The target was a heme-binding protein from Actinomycetota.

Target sequence: MENVVRVQHHVTYEAAAESLAAGIAKARELGVRAGIVVVDSFGEIVAAAKLDGANPKAWRGGLGKALFASGLGVPTEDFIEKRLKSDDVLYRALSSNPDTFIVPGGFPLRYDGKPVGGVGVSGGHYTDDSKVAKAVADRYAELVAEAGGG

Starting binder: MSFKEFLKKVSETGDPYLNNNPELFHKVRDAVLSKAPDIEVLEMILMKGKDGNNPDVLVLARDADGRKRFRFFRIYDEDGELKIKEIDLFQ

Folding the sequences together gives this model.
């Protein structure tokens, strides 16, 4: 008999919340007033924070980057740097695509080599946003390693 | 369609969206679905291959749970036949 169900993994609230806290700490260290959004594999928000003084629209930027990074499966800055900067036609084509968000500050959250969610950060300079998003993803990777996963 | 014919037709287009080239779209989509039968292919967008000779394809897919995801494939020559494999984006 073939399998009668599929299994899909998603970041848990507890892991998302702890990872988000690391991102908040990083944003405060950098002096960045950001929106930080963590989504699961469905693209549903699991945890989010908008730091006091962040642009009101940082939610939309954070969500967009989180969704794109989760669907992309790699950090948005790595995709830009390694594939888009050397491919102008692709870069232009994707810049107007409604299913993309071609800006640094998005990272996938991974378990067993597969995306189980994503994080997006908006509101600061995009290099700082990327550092904050990386702090979230790095904390999640630590939690995965502590649980014997990875 | 042979791999050589595919490359020729690709070189004749200025539009990276395979969706706008039905013959190319159907050929690549059939190959992608042979490797990933559970997805719905929404868009396929040509990318420069890292080796310069074999094009890569970014596939916007709707997976079985209804969510949009990006999948990446490399198109290559096997004895004149067009073949495809899923790749790590940075390979």
């Amino acid at each position: 008999m073939e399998n009668v169900v599929r299994v899909q993994h998603h970041v848990t609230y507890e892991a998302a919340a702890e990872s988000l806290a690391a991102g908040i700490a990083k944003a405060r260290e950098l002096g960045v007033r950001a929106g930080i959004v963590v989504v699961d594999s469905f693209g549903e928000i699991v945890a989010a924070a908008k730091l006091d003084g962040a642009n009101p629209k940082a939610w939309r930027g954070g969500l967009g980057k989180a969704l794109f990074a989760s669907g992309l499966g790699v950090p948005t800055e790595d995709f830009i740097e390694k594939r888009l900067k050397s491919d102008d036609v692709l870069y232009r084509a994707l810049s107007s695509n409604p299913d993309t968000f071609i800006v640094p500050g998005g990272f996938p959250l991974r378990y067993d080599g597969k995306p189980v969610g994503g994080v997006g950060v908006s509101g600061g300079h995009y290099t700082d946003d990327s550092k904050v998003a990386k702090a979230v993803a790095d904390r999640y990777a630590e939690l995965v390693a502590e649980a014997g996963g990875g | 369609m042979s791999f050589k014919e595919f490359l020729k037709k690709v070189s004749e287009t200025g539009d990276p969206y395979l969706n706008n080239n039905p013959e190319l779209f159907h050929k690549v989509r059939d190959a992608v679905l042979s490797k990933a039968p559970d997805i719905e292919v929404l868009e396929m967008i040509l990318m420069k291959g890292k080796d310069g000779n074999n094009p890569d394809v970014l596939v916007l897919a709707r997976d079985a749970d209804g969510r949009k995801r990006f999948r990446f494939f490399r198109i290559y020559d096997e004895d004149g036949e067009l073949k495809i494999k899923e790749i790590d984006l940075f390979q």

All structures and outcomes below were predicted by a model, and none was confirmed by experiment.

Round 1 changed the binder's Ile45 to Phe in strand 1 and Lys48 to Glu in the following loop. Predicted affinity fell, so the starting binder remained the template. Phe45 packed against target Leu90, Ala93 and Leu94, but Glu48 brought a negative charge beside target Asp87, and binder Tyr17 lost its contacts. Either drawback may have outweighed the packing.

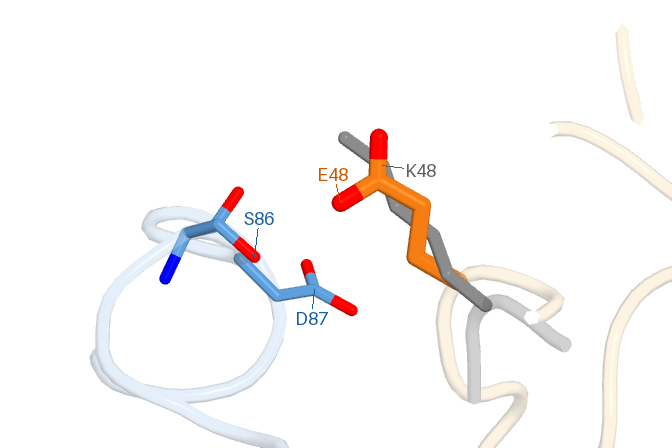
Lys48 to Glu near target Ser86 and Asp87, with the old side chain gray, the new orange and target residues blue. Dashes in these pictures mark polar contacts in a single prediction; the discussion ignores those that don't recur across predictions.

Round 2 tried Phe70 to Leu in strand 3 and Leu89 to Lys near the C-terminus. The variant came out far behind in the prediction, with no reliable pose. Both original residues had covered hydrophobic surface, including target Phe68 and Leu72 for Phe70, and Val74 and Phe79 for Leu89. Smaller or charged replacements probably suited it poorly.

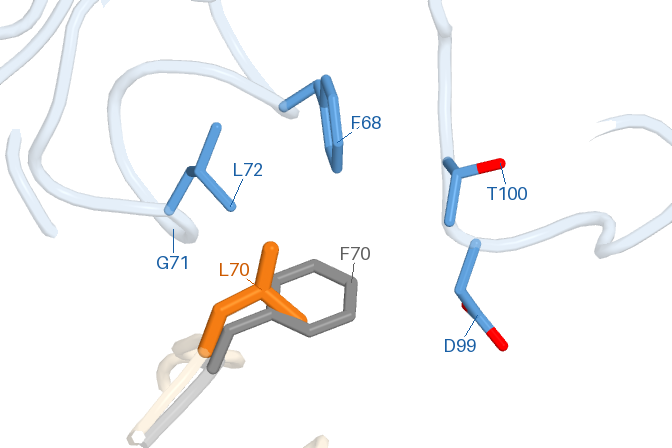
Phe70 to Leu, overlaid on the earlier pose, with target Phe68, Gly71 and Leu72.

Round 3 made three strand edits: Glu43 to Arg, Leu60 to Phe and Phe72 to Met. Predicted affinity hardly moved, and the template stayed. Arg43 turned repulsion with target Asp99 into a salt bridge, while Phe60 lost touch with that residue, possibly offsetting the gain. Met72 lay against target Phe79 and Arg83 instead of Leu72.

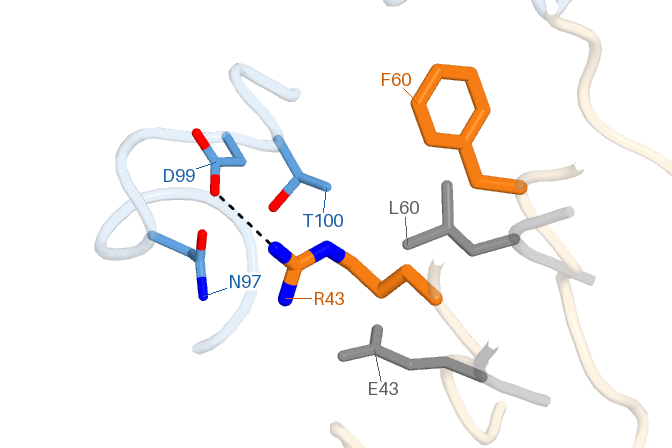
Glu43 to Arg and Leu60 to Phe near target Asn97 and Asp99.

Round 4 combined Lys48 to Arg, Arg69 to Lys in strand 3 and terminal Gln91 to Arg. The set was expected to hurt and was dropped. Arg48 preserved the lysine's contacts, and Arg91 found no steady partner. The shorter Lys69 lost a hydrogen bond to the target's Ser41 backbone, which may have contributed.

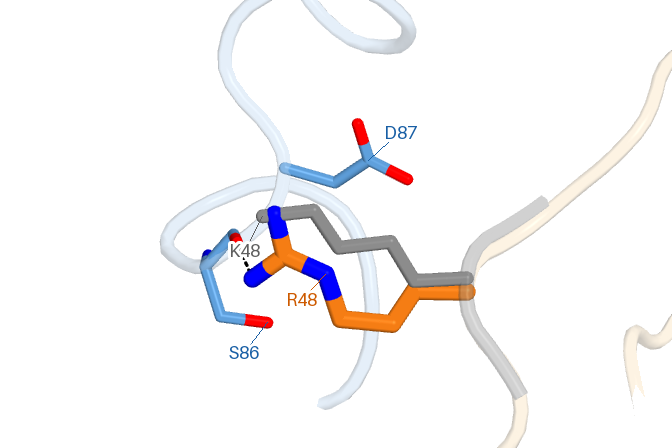
Lys48 to Arg beside target Ser86 and Asp87.

Round 5 changed Leu60 to Gln in strand 2 and Ile87 to Gly in strand 4. By the model, binding became far less likely, and the binder's placement was uncertain. Leu60 had rested on target Asp99, while Ile87 only grazed Arg83. Such modest contacts explained little; glycine may have destabilized the sheet.

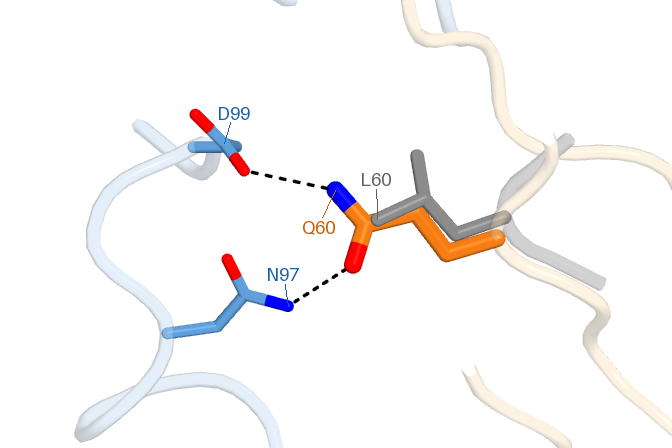
Leu60 to Gln near target Asn97 and Asp99.

Round 6 paired Lys68 to Arg with Phe70 to Leu, both in strand 3. Predicted affinity fell sharply, and no dependable pose emerged. Arginine could in principle have kept Lys68's salt bridge to target Asp99, so suspicion fell again on losing the Phe70 ring, although that edit was never isolated.

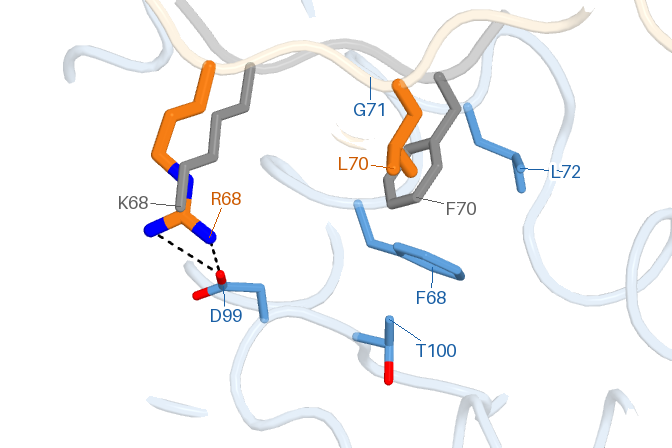
Phe70 to Leu and Lys68 to Arg with target Phe68, Leu72 and Asp99.

Round 7 changed Met47 to Gly in strand 1 and Leu58 to Met in strand 2. The pair came out ahead in the prediction and became the template. Leu58 had packed only against target Leu94; Met58 also reached Phe68, Phe79 and Leu90. Its longer, flexible chain plausibly made up for the packing lost at Gly47. Binder Lys48 also gained a salt bridge to target Asp88.

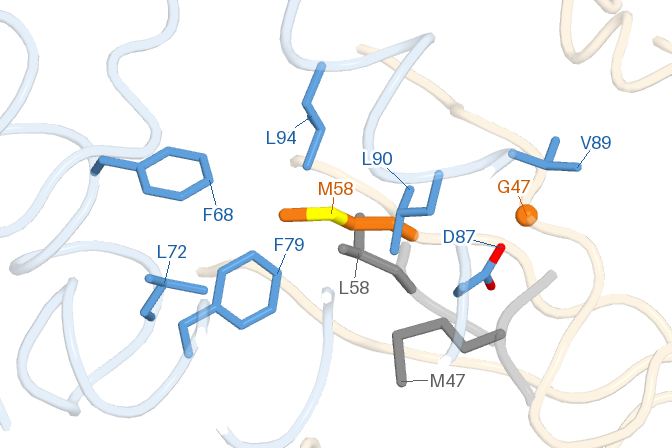
Leu58 to Met and Met47 to Gly among target Phe68, Phe79, Leu90 and Leu94.

Round 8 tried Gly49 to Asn in a loop and Arg69 to His. Predicted binding stayed level, and neither was kept. Hydrogen bonds to target Asp87 and the Pro115 backbone disappeared, suggesting that they were dispensable.

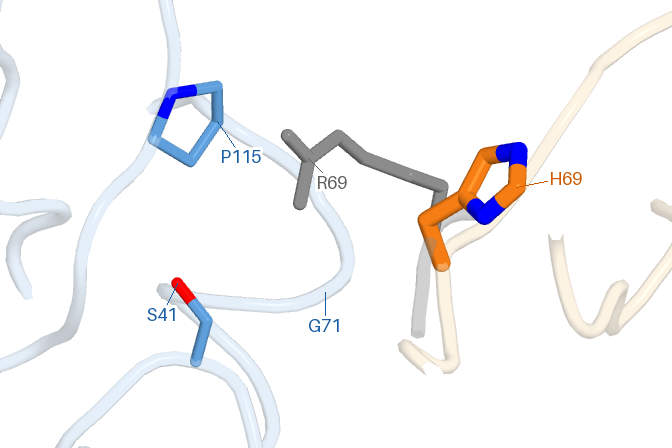
Arg69 to His near target Ser41, Gly71 and Pro115.

Round 9 changed Glu43 to Asp and Lys68 to Ile, which together were expected to hurt badly. Binder position 43 still only brushed target Asn97, and position 68 kept its backbone hydrogen bond with target Ser41. The contacts did not explain the drop.

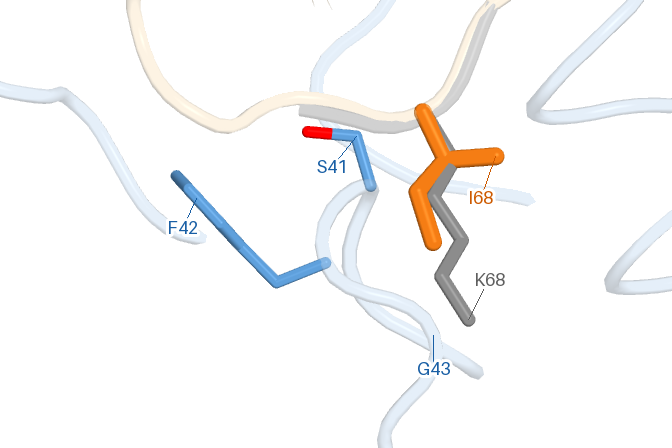
Lys68 to Ile beside target Ser41, Phe42 and Gly43.

Round 10 combined Gly47 to Trp with two loop edits, Ala64 to Gln and Phe90 to Tyr. The prediction was roughly a tie, leaving the template in place. Trp47 covered target Asp87, Val89 and Leu90, but binder Lys48 lost its hold on Asp87. Gln64 lacked the alanine's backbone bond to target Arg6, and Tyr90 lost packing against target Asp78. Gains and losses may have cancelled.

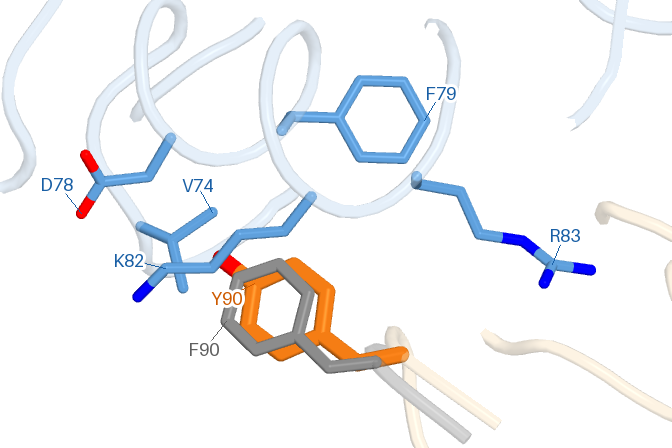
Phe90 to Tyr with target Val74, Asp78 and Lys82.

Round 11 tried Ile45 to Leu and Leu46 to Lys in strand 1, plus Arg69 to Tyr. Predicted affinity dropped steeply, and the model could not place the binder with confidence. Ile45 and Leu46 had lain by target Leu90, where a new shape or charge may have fitted poorly, and Arg69 had bonded to target Pro115. No single edit could be blamed.

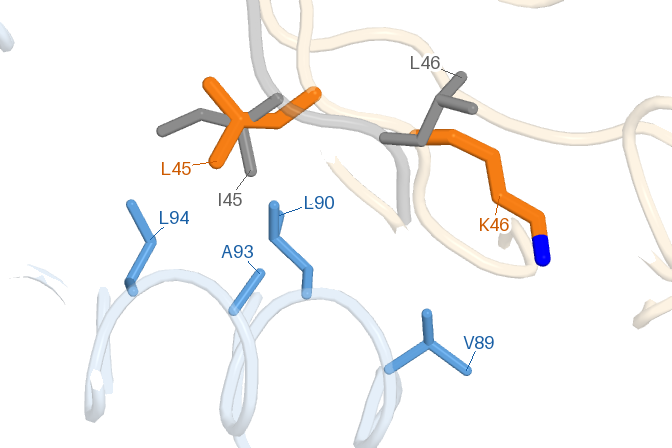
Ile45 to Leu and Leu46 to Lys near target Val89, Leu90 and Leu94.

Round 12 changed Ala64 to Trp and Arg69 to Leu. The variant was about as likely to bind, by the model, and was set aside. Trp64 lay against target Arg6 in place of a backbone hydrogen bond. Leu69 could not bond to target Pro115, again suggesting that this link mattered little.

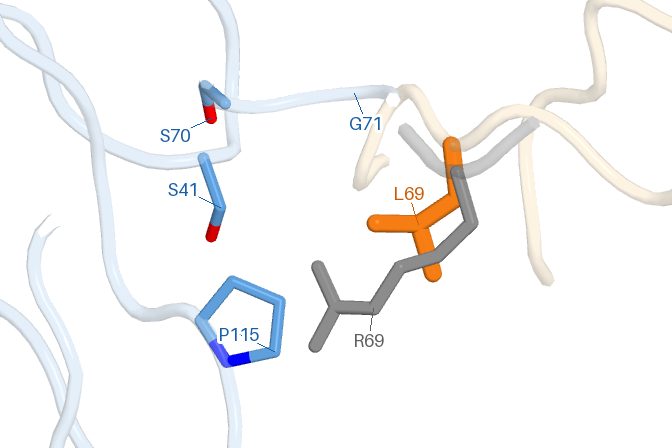
Arg69 to Leu near target Ser70, Gly71 and Pro115.

Round 13 paired Pro16 to Ala, in a loop, with Ile45 to Phe. Predicted affinity rose, and both entered the template. Whereas Ile45 had packed against target Leu90, the larger ring spanned Ala93, Leu94, Asn97 and Thr100. Binder Asp15 took over Pro16's contact with target Ala93. The broader coverage probably helped, hinting that round 1 had suffered from Glu48 or the earlier surroundings.

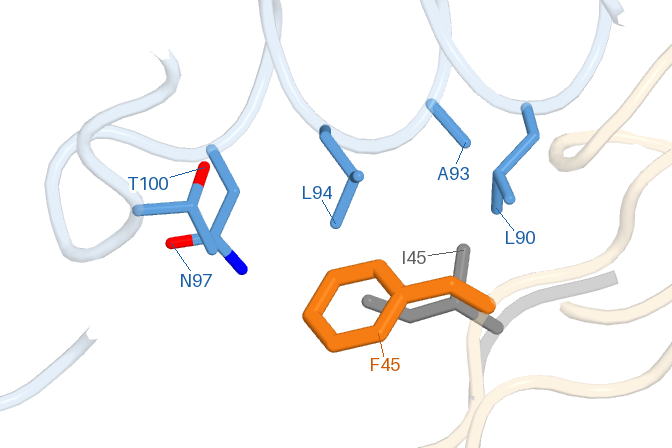
Ile45 to Phe among target Leu90, Ala93, Leu94 and Asn97.

Round 14 changed Ala16 to Gly and Asn20 to Lys, both loop positions, and Met44 to Leu in strand 1. The set was expected to help and became the template. Lys20, unlike the asparagine, hydrogen-bonded to target Ser96, as did binder Asp15, while binder Tyr17 settled against target Ala93 and Ser96. Glycine may have let the loop fit this helix more closely. Position 44 made no lasting contact before or after.

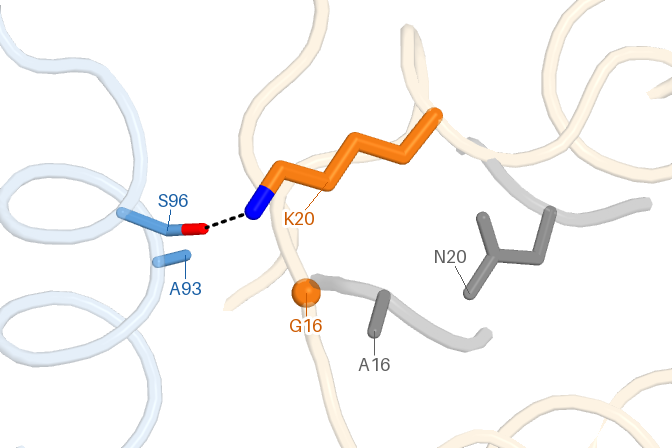
Asn20 to Lys and Ala16 to Gly by target Ala93 and Ser96, with the old binder overlaid on the new pose.

Round 15 tried Tyr17 to Phe, Phe45 to Leu and Leu89 to Glu. The variant fell far behind in the prediction and had no trustworthy pose. The edits removed a hydroxyl that probably bonded to target Asn97, shrank the group covering target Leu94 and put a charge where leucine had met target Val74 and Phe79. Any of these could have been costly.

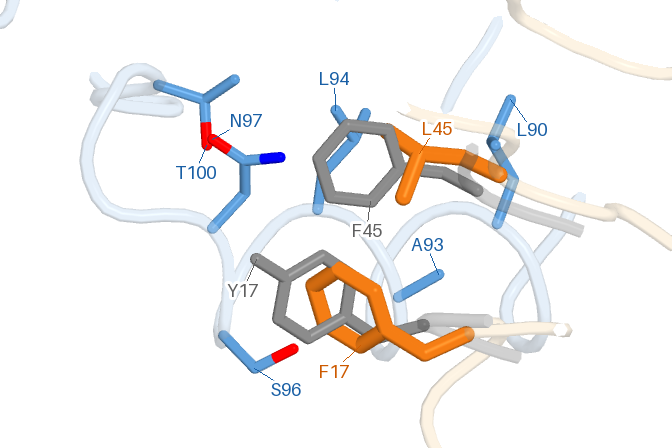
Phe45 to Leu and Tyr17 to Phe near target Ala93, Leu94 and Asn97.

Round 16 changed Gly16 to Val and Lys68 to Tyr. By the model, the pair was much less likely to bind. Val16 added packing against target Val89, Arg92 and Ala93, and Tyr68 against Phe42 and Gly43. However, binder Asp15 and Lys20 both lost their bonds to target Ser96, so valine's bulk may have displaced the loop.

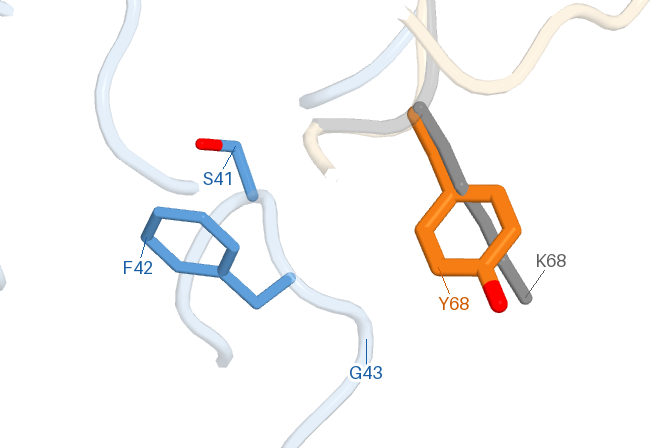
Lys68 to Tyr beside target Ser41, Phe42 and Gly43.

Round 17 paired Phe45 to Leu with Phe72 to Tyr in strand 3. Predicted affinity fell a long way. Leu45 kept target Ala93 and Leu94 but no longer reached Asn97, and the more polar Tyr72 only skimmed target Phe79, where phenylalanine had packed. Binder Tyr17 and Lys20 also lost hydrogen bonds, suggesting that the disturbance spread to the loop.

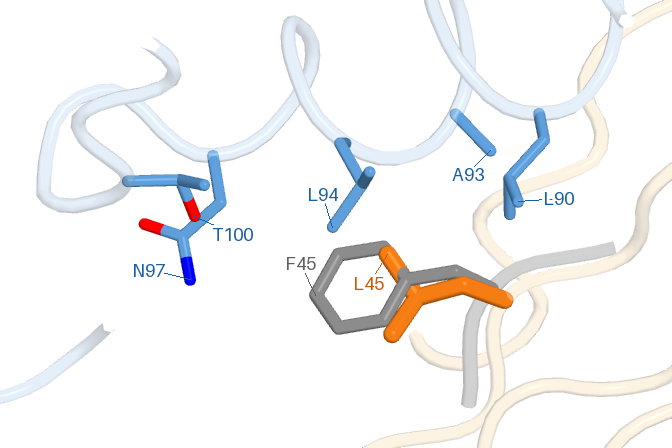
Phe45 to Leu with target Ala93, Leu94 and Asn97.

The best design was the round 14 template, far ahead of the start in the prediction. It carried Gly16, Lys20, Leu44, Phe45, Gly47 and Met58.

Final binder: MSFKEFLKKVSETGDGYLNKNPELFHKVRDAVLSKAPDIEVLELFLGKGKDGNNPDVMVLARDADGRKRFRFFRIYDEDGELKIKEIDLFQ

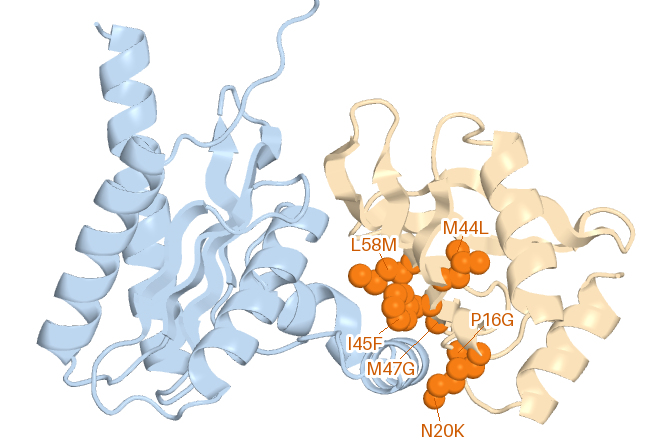
The final complex, with the target pale blue, the binder pale orange and side chains that differ from the start as orange spheres.

The predictions favored broad hydrophobic coverage of the target's helices: a flexible methionine at binder position 58 among target Phe68, Phe79, Leu90 and Leu94, phenylalanines at binder positions 45, 70 and 72, and nonpolar Leu89 and aromatic Phe90 over target Val74. Around this core, they favored a small residue at binder position 16, with Asp15, Tyr17 and Lys20 hydrogen-bonding to target Ser96 or Asn97, and binder Lys48 beside the target's acidic Asp87 and Asp88. Binder positions 47 and 64 appeared tolerant.

The predictions argued against an acid at binder position 48, a charge at 89, leucine at 45 or 70, valine at 16 and replacing Lys68. Because every round combined edits, these preferences for individual positions remained inferences.